Side-chain choices in a minibinder for dCTP deaminase

The target is dCTP deaminase from Aquificota: MILSDKKIEEYIEKNLIEISPFDKELQLQKNSIDIRTSNRYHRYPKDIELEIEMLDPRNPYMNILEQDYISDKGAVLEPRKFFIVESLEYIKVPENIAIYIQPKFRLARMGLQIVNTGWIESGFEGNLEICIYNANEMPIRIFPEMRVCHIFFEEIK

The starting design is an 84-residue minibinder: SRKAIYAQINATNAQEVAILRAARVVIEKIDAKILAYKQDKDDPKKNSKMIKKYYKERRGVVQAGDPELAILDAKLAELKAQLN

A model of the two together, with the target as the first chain:
């Protein structure tokens, strides 16, 4: 069962679900919570600096991701590129609550995808890592503290 | 105690935002130059060279804040470990 807004509020009031920072007026929706980007993301090196590298999934130390910042003017997510953003909010859910994550519909219409799984195991605690992908032919501008996705809470029976 | 830890995390994130905003003006100028060369079709070889130059300059500006950000990142990791 997906939690309603009233159930989400109840769980937060009882400290069963924790979200910090949390702005209820901005983030609480009918049956979901909007999640914001932080000011920091990771990406692969810019085109000119990314040459002759191959990702080998058998070698976990071959991480060439670079940290970058989302300025007040926004970061440009180029066509068919992705950012790995961290959520602004630290989130805790109990062992009987799993999380589904979807892009905001407005951004999905621009071609923004969340690279799957789209599902987070029950009992999750931490900041969300949100891999946002531009499936469109045009660039998408990503702003700091922008509501980029929404999360749904599902009770595990 | 978890509320006190959250307050420290939020304060530390605000410190990082202040550092990032101080670098903002320089980074925006570099990004504008990169965009202009990406849109310029008159001399692709020169434009590629200039874009590479400005990405290198941009990385240097971002790295100028790295020691302060690294300290704050380590503080954030320690605070988050106290929650887990």
């Amino acid at each position: 069962m997906i939690l309603s807004d009233k159930k989400i509020e109840e769980y937060i009031e009882k400290n069963l679900i924790e979200i910090s920072p949390f702005d209820k007026e901005l983030q609480l929706q009918k049956n979901s919570i909007d999640i914001r980007t932080s000011n920091r993301y990771h990406r692969y090196p810019k085109d000119i600096e990314l040459e002759i590298e191959m990702l080998d999934p058998r070698n976990p130390y071959m991480n060439i991701l670079e940290q970058d910042y989302i300025s007040d003017k926004g970061a440009v997510l180029e066509p068919r590129k992705f950012f790995i953003v961290e959520s602004l909010e630290y989130i805790k859910v109990p062992e009987n609550i799993a999380i589904y994550i979807q892009p905001k519909f407005r951004l999905a219409r621009m071609g923004l995808q969340i690279v799957n799984t789209g599902w987070i195991e029950s009992g999750f605690e931490g900041n969300l890592e949100i891999c946002i992908y531009n499936a469109n032919e045009m660039p998408i501008r990503i702003f700091p503290e922008m509501r980029v996705c929404h999360i749904f809470f599902e009770e595990i029976k | 105690s978890r509320k006190a830890i959250y307050a420290q995390i939020n304060a530390t994130n605000a410190q990082e935002v202040a550092i990032l905003r101080a670098a903002r003006v320089v980074i925006e100028k570099i990004d504008a130059k990169i965009l202009a060369y990406k849109q310029d079709k008159d001399d692709p070889k020169k434009n590629s060279k200039m874009i590479k130059k400005y990405y290198k300059e941009r990385r240097g500006v971002v790295q100028a804040g790295d020691p302060e950000l690294a300290i704050l990142d380590a503080k954030l990791a320690e605070l988050k470990a106290q929650l887990n």

The site lies mostly on the target's strands and neighbouring loops. It offers the aromatic rings of Y69 and Y90, the basic side chains of R40, R43 and K92, and the acidic ones of E18, E66, D68 and D72. The binder meets this surface with two helices. All structures here are computed, and every verdict on binding comes from a prediction about the interface, with nothing measured.

Variant 1. What does L20->V, in the binder's first helix, do to the starting design? Prediction: affinity stays about level. Leucine rests against target Y69, and the shorter, branched valine keeps that contact while also meeting target N39. Elsewhere, gains such as a backbone hydrogen bond from binder V62 to target Y69 come with losses such as the salt bridge from binder R2 to target E125. The starting design remains the best so far.

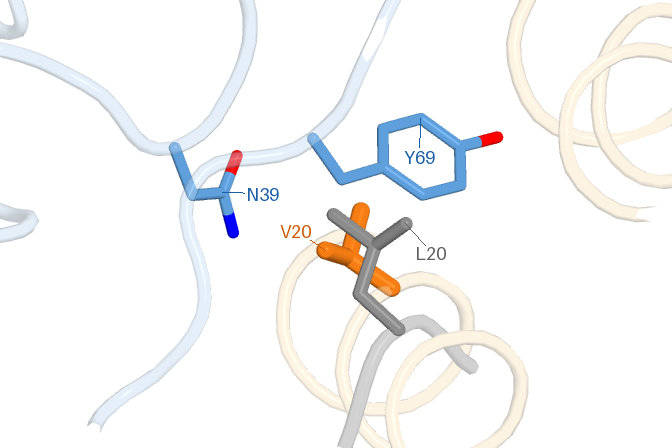
L20->V beside target N39 and Y69, with the old side chain in gray, the new one in orange and target residues in blue. Dashes in these pictures mark polar contacts in a single prediction; the discussion ignores those that don't recur across predictions.

Variant 2. How does the binder respond to Y6->L, in the same helix? Prediction: affinity falls. Tyrosine hydrogen-bonds to target E18 and lies against E18, S20 and Y90. With leucine, the binder cannot be placed reliably, so there are no new contacts to inspect. Losing both the hydroxyl and the broad ring is a plausible cause, and Y6 stays.

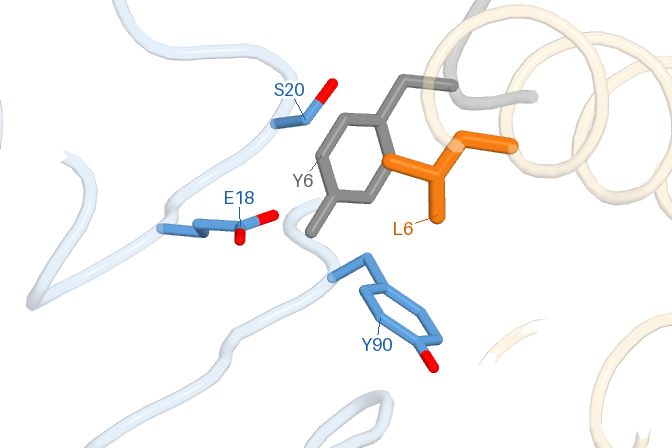
Y6->L with target E18, S20 and Y90.

Variant 3. What follows from R24->T, further along the first helix? Prediction: affinity rises, making this the best design so far. Arginine forms a salt bridge with target D72, whereas threonine sits against target S71. Binder L20 now reaches target N39, binder A23 meets target Y69, and binder E28 hydrogen-bonds to target S71. The smaller side chain may let the helix settle against this stretch, outweighing the salt bridges lost to target D72, E86 and E125.

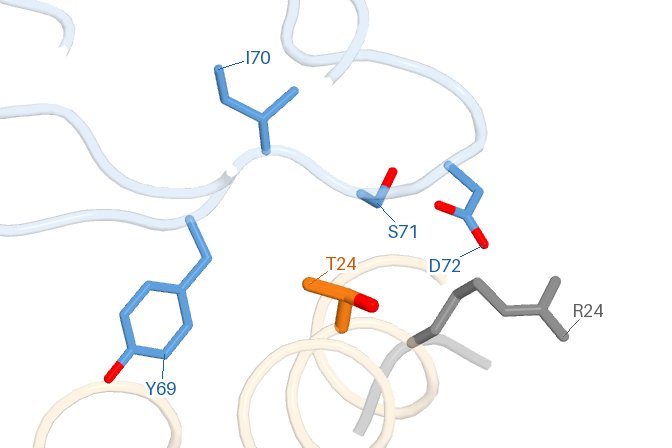
R24->T alongside target Y69, I70, S71 and D72.

Variant 4. With T24 in place, what about A23->P next door? Prediction: the substitution lowers affinity and is set aside. Alanine's methyl group touches target Y69, but proline holds no stable contact, and binder T24 and E28 both lose hold of target S71. Proline lacks the backbone NH needed for a helical hydrogen bond, so it probably distorts this part of the helix.

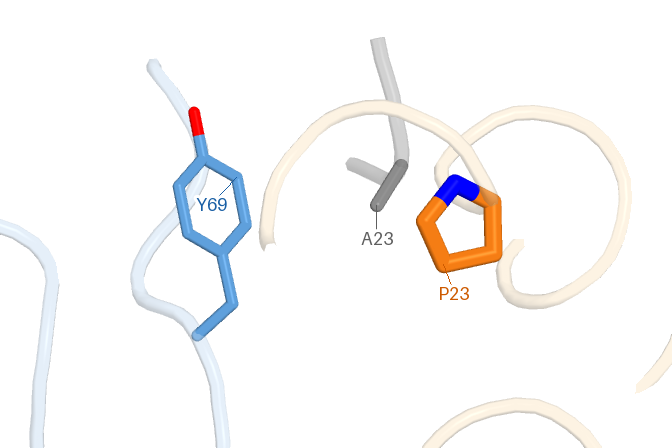
A23->P next to target Y69.

Variant 5. What is the effect of V62->A, in the binder's second helix? Prediction: affinity falls steeply. Valine presses against target Y69 and also makes a backbone hydrogen bond to it, while the alanine variant yields no trustworthy bound arrangement. Alanine has the same backbone groups, which suggests that valine's side-chain bulk helps seat the helix here. V62 is retained.

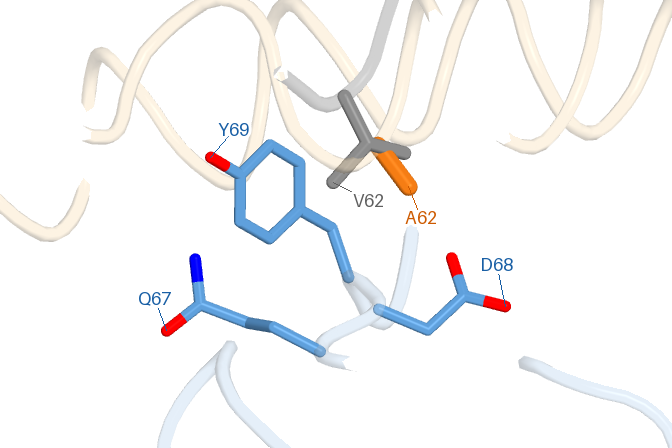
V62->A, with the variant laid onto the earlier design's pose, near target Q67, D68 and Y69.

Variant 6. Where does Y55->F, also in the second helix, leave the design? Prediction: there is little change in affinity. Tyrosine touches target K46, I48 and E49, while phenylalanine keeps only K46. The hydroxyl and the wider contact appear dispensable, but removing them brings no advantage, so the design keeps Y55.

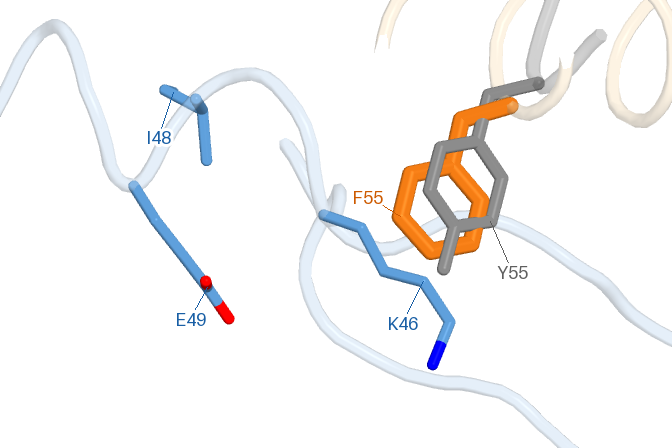
Y55->F with target K46, I48 and E49.

Variant 7. What does L20->V do now that the binder carries T24? Prediction: affinity rises sharply, and this becomes the best design so far. Valine contacts target N39 and Y69 just as leucine does, but binder T24, one helical turn away, now reaches Y69 too. Farther off, binder R2 is no longer close to the like charge of target K92, and some other contacts lapse. Only position 24 distinguishes this sequence from variant 1, so valine's predicted benefit depends on that neighbour. Perhaps both side chains must be compact to fit around the target's ring.

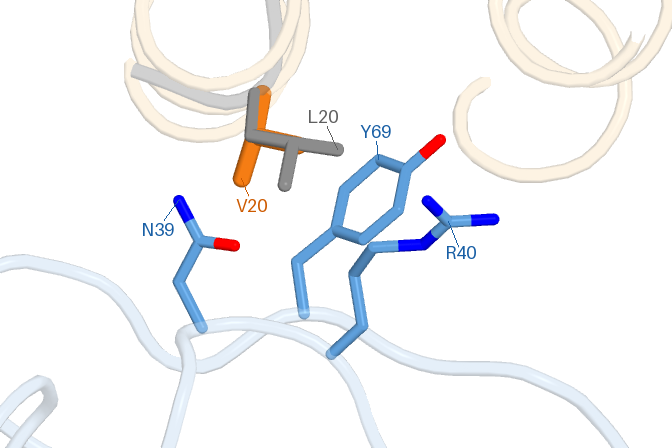
L20->V near target N39, R40 and Y69.

Variant 8. How does R2->H, at the start of the first helix, compare? Prediction: affinity holds roughly steady. Arginine hydrogen-bonds to target N15 and forms a salt bridge with target E18, whereas histidine offers just a hydrogen bond to E18. Binder Y6 and L83 gain packing against target Y90, which may compensate. The substitution is not carried forward.

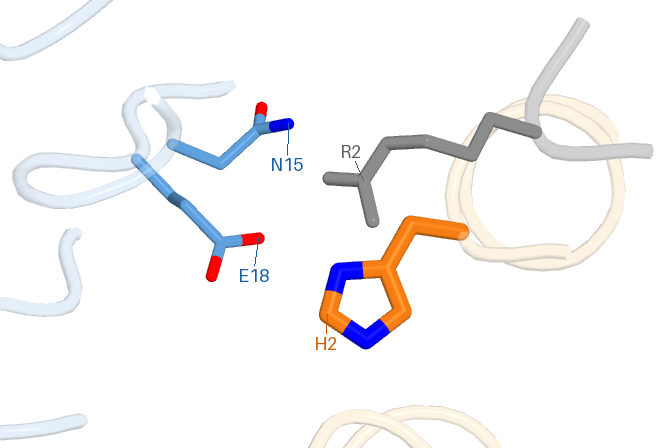
R2->H beside target N15 and E18.

Variant 9. What happens with I51->V, in the second helix? Prediction: affinity is essentially unchanged. Isoleucine leans on target I48, and valine, one carbon smaller, has no lasting contact with the target. That hydrophobic contact seems to contribute little, and I51 stays.

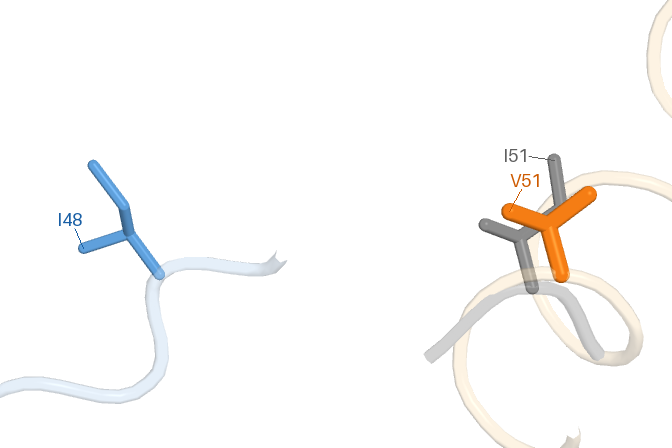
I51->V with target I48.

Variant 10. And K80->H, near the end of the second helix? Prediction: a rise in affinity makes this the best design so far. Both lysine and histidine lie against target Y90, and the only other change is that binder Y6 loses contact with target S20. The contacts alone do not explain the gain, though histidine's flat, polar ring may suit the tyrosine better than a flexible, charged chain does.

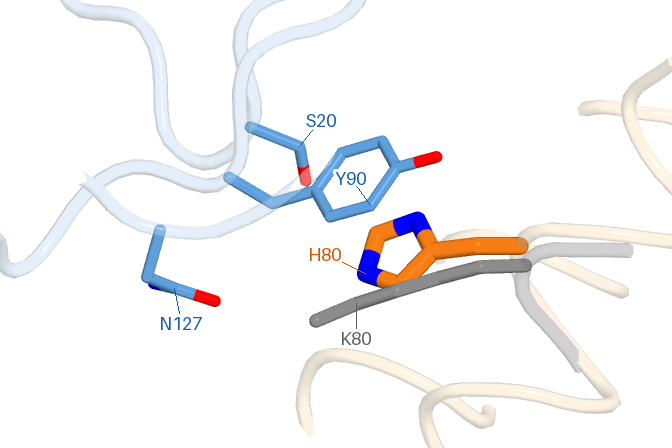
K80->H among target S20, Y90 and N127.

Variant 11. With H80 adopted, what comes of I51->W? Prediction: affinity remains much the same. In this design isoleucine has no persistent target partner, while the large indole reaches target K46 and D47. Binder Y55 also gains hydrogen bonds to target E66 and the backbone of K46, although binder R59 loses its packing against E66. Added contact in this region apparently buys little, and tryptophan is not adopted.

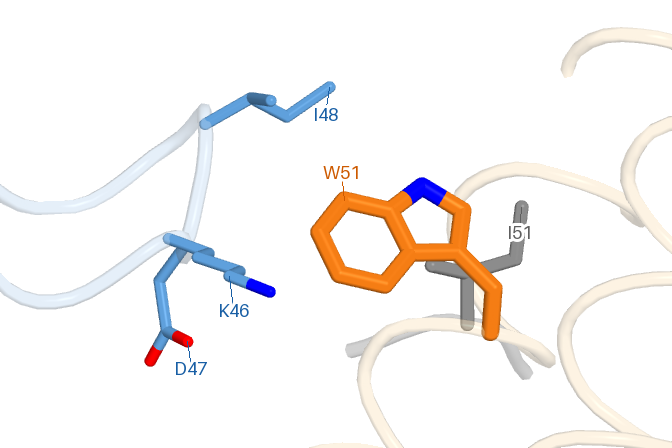
I51->W near target K46, D47 and I48.

Variant 12. How does N84->Q, at the binder's C-terminus, fare? Prediction: no clear shift in affinity results. Asparagine rests against target K92, and the longer glutamine keeps that contact while adding hydrogen bonds to target E18 and K92. At a chain end, such bonds may only repay the cost of displacing water and restraining a mobile residue. N84 remains.

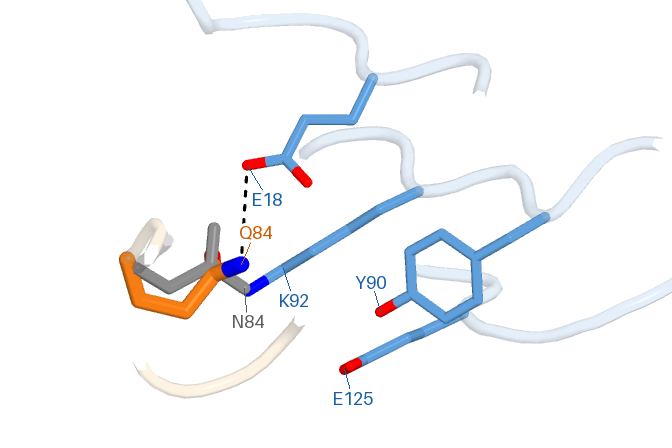
N84->Q with target E18, Y90, K92 and E125.

Variant 13. What does R58->K do in the second helix? Prediction: affinity falls by a wide margin, so R58 is kept. Either residue forms a salt bridge with target D68 while sitting near the positive charge of target R43. Elsewhere, binder L69 loses target R40, while binder I27 and V62 gain contacts. These changes do not readily account for so large a fall. Arginine's longer reach and spread-out charge may serve D68 in a way that lysine cannot copy.

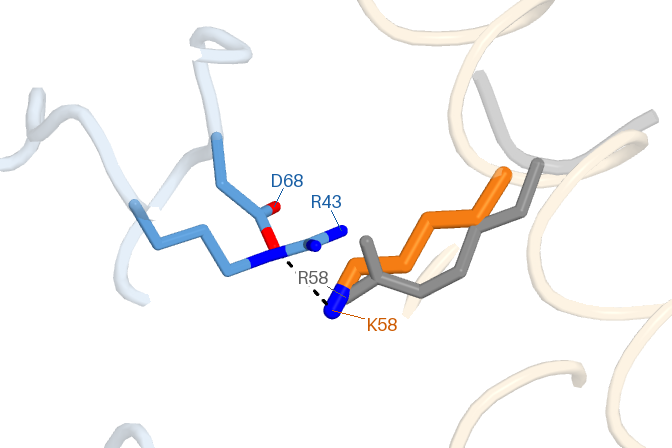
R58->K beside target R43 and D68.

Variant 14. Back in the first helix, what is the result of T24->K? Prediction: there is a large fall in affinity. Threonine fits against target Y69 and S71, whereas lysine touches I70 and S71 and gives up the ring. Both arginine and lysine are thus predicted to bind less well than threonine, suggesting that a long, positive side chain suits this position poorly. T24 stays.

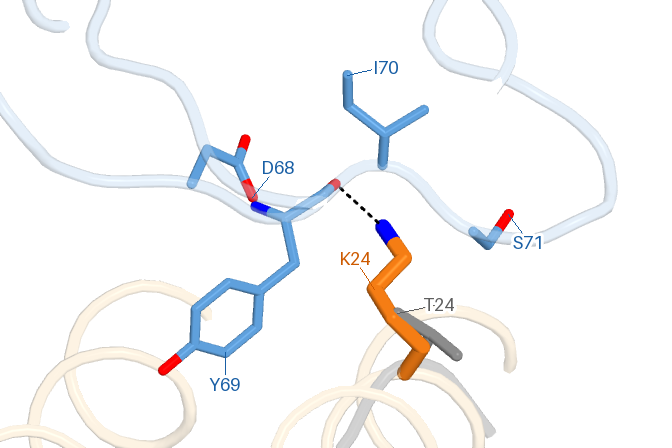
T24->K alongside target D68, Y69, I70 and S71.

Variant 15. How does the second helix take V62->I? Prediction: affinity hardly moves. Isoleucine preserves valine's packing against target Q67 and Y69 and the backbone hydrogen bond to Y69. It also touches target D68, while binder R59 loses packing against target E66. There seems to be room for an extra carbon but no reward for it, so valine remains.

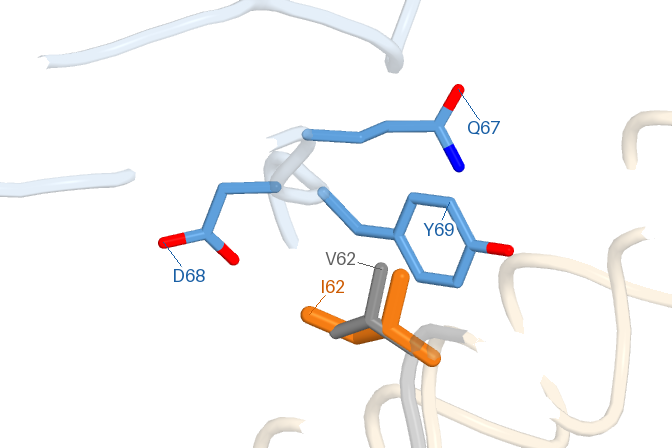
V62->I with target Q67, D68 and Y69.

Variant 16. What about H80->I, in the same helix? Prediction: affinity falls, and H80 is retained. Isoleucine still lies against target Y90, and the only contact lost is the packing of binder R2 against target N15, so the cause is unclear. Since histidine outranks both lysine and isoleucine, its ring shape or polarity may matter more than positive charge or hydrophobic bulk alone.

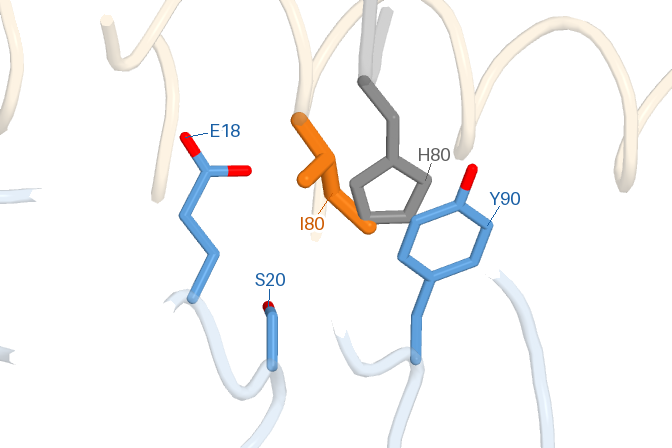
H80->I near target E18, S20 and Y90.

The best design overall is variant 10, which combines R24->T, L20->V and K80->H and has a predicted affinity far above that of the start.

Its sequence is: SRKAIYAQINATNAQEVAIVRAATVVIEKIDAKILAYKQDKDDPKKNSKMIKKYYKERRGVVQAGDPELAILDAKLAELHAQLN

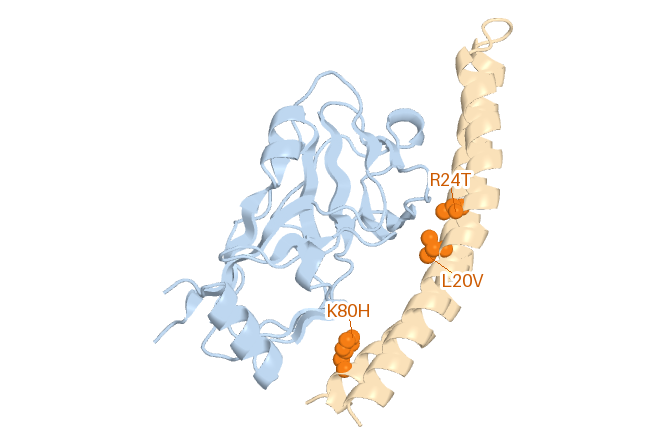
The whole final complex, with the target in pale blue, the binder in pale orange and the side chains that differ from the start as orange spheres.

What, then, does this target want from a binder? The predictions favor a close fit around target Y69, with valine at binder position 20 paired with threonine at 24, alanine at 23, and valine or isoleucine at 62. They also favor arginine at binder position 58, facing target D68, and histidine at 80, against target Y90. Tyrosine is preferred to leucine at binder position 6, although that comparison is made in the starting design and Y6 has no steady contact in the final one. Salt bridges from binder E16 and D73 to target R40, binder R21 to target D72 and binder R59 to target E66 accompany this core, but no variant tests them directly.

Binder positions 2, 51, 55 and 84 tolerate the substitutions tried, and extra contacts there leave predicted affinity about level. The predictions weigh against proline at 23, a long basic side chain at 24, lysine at 58, alanine at 62 and isoleucine at 80.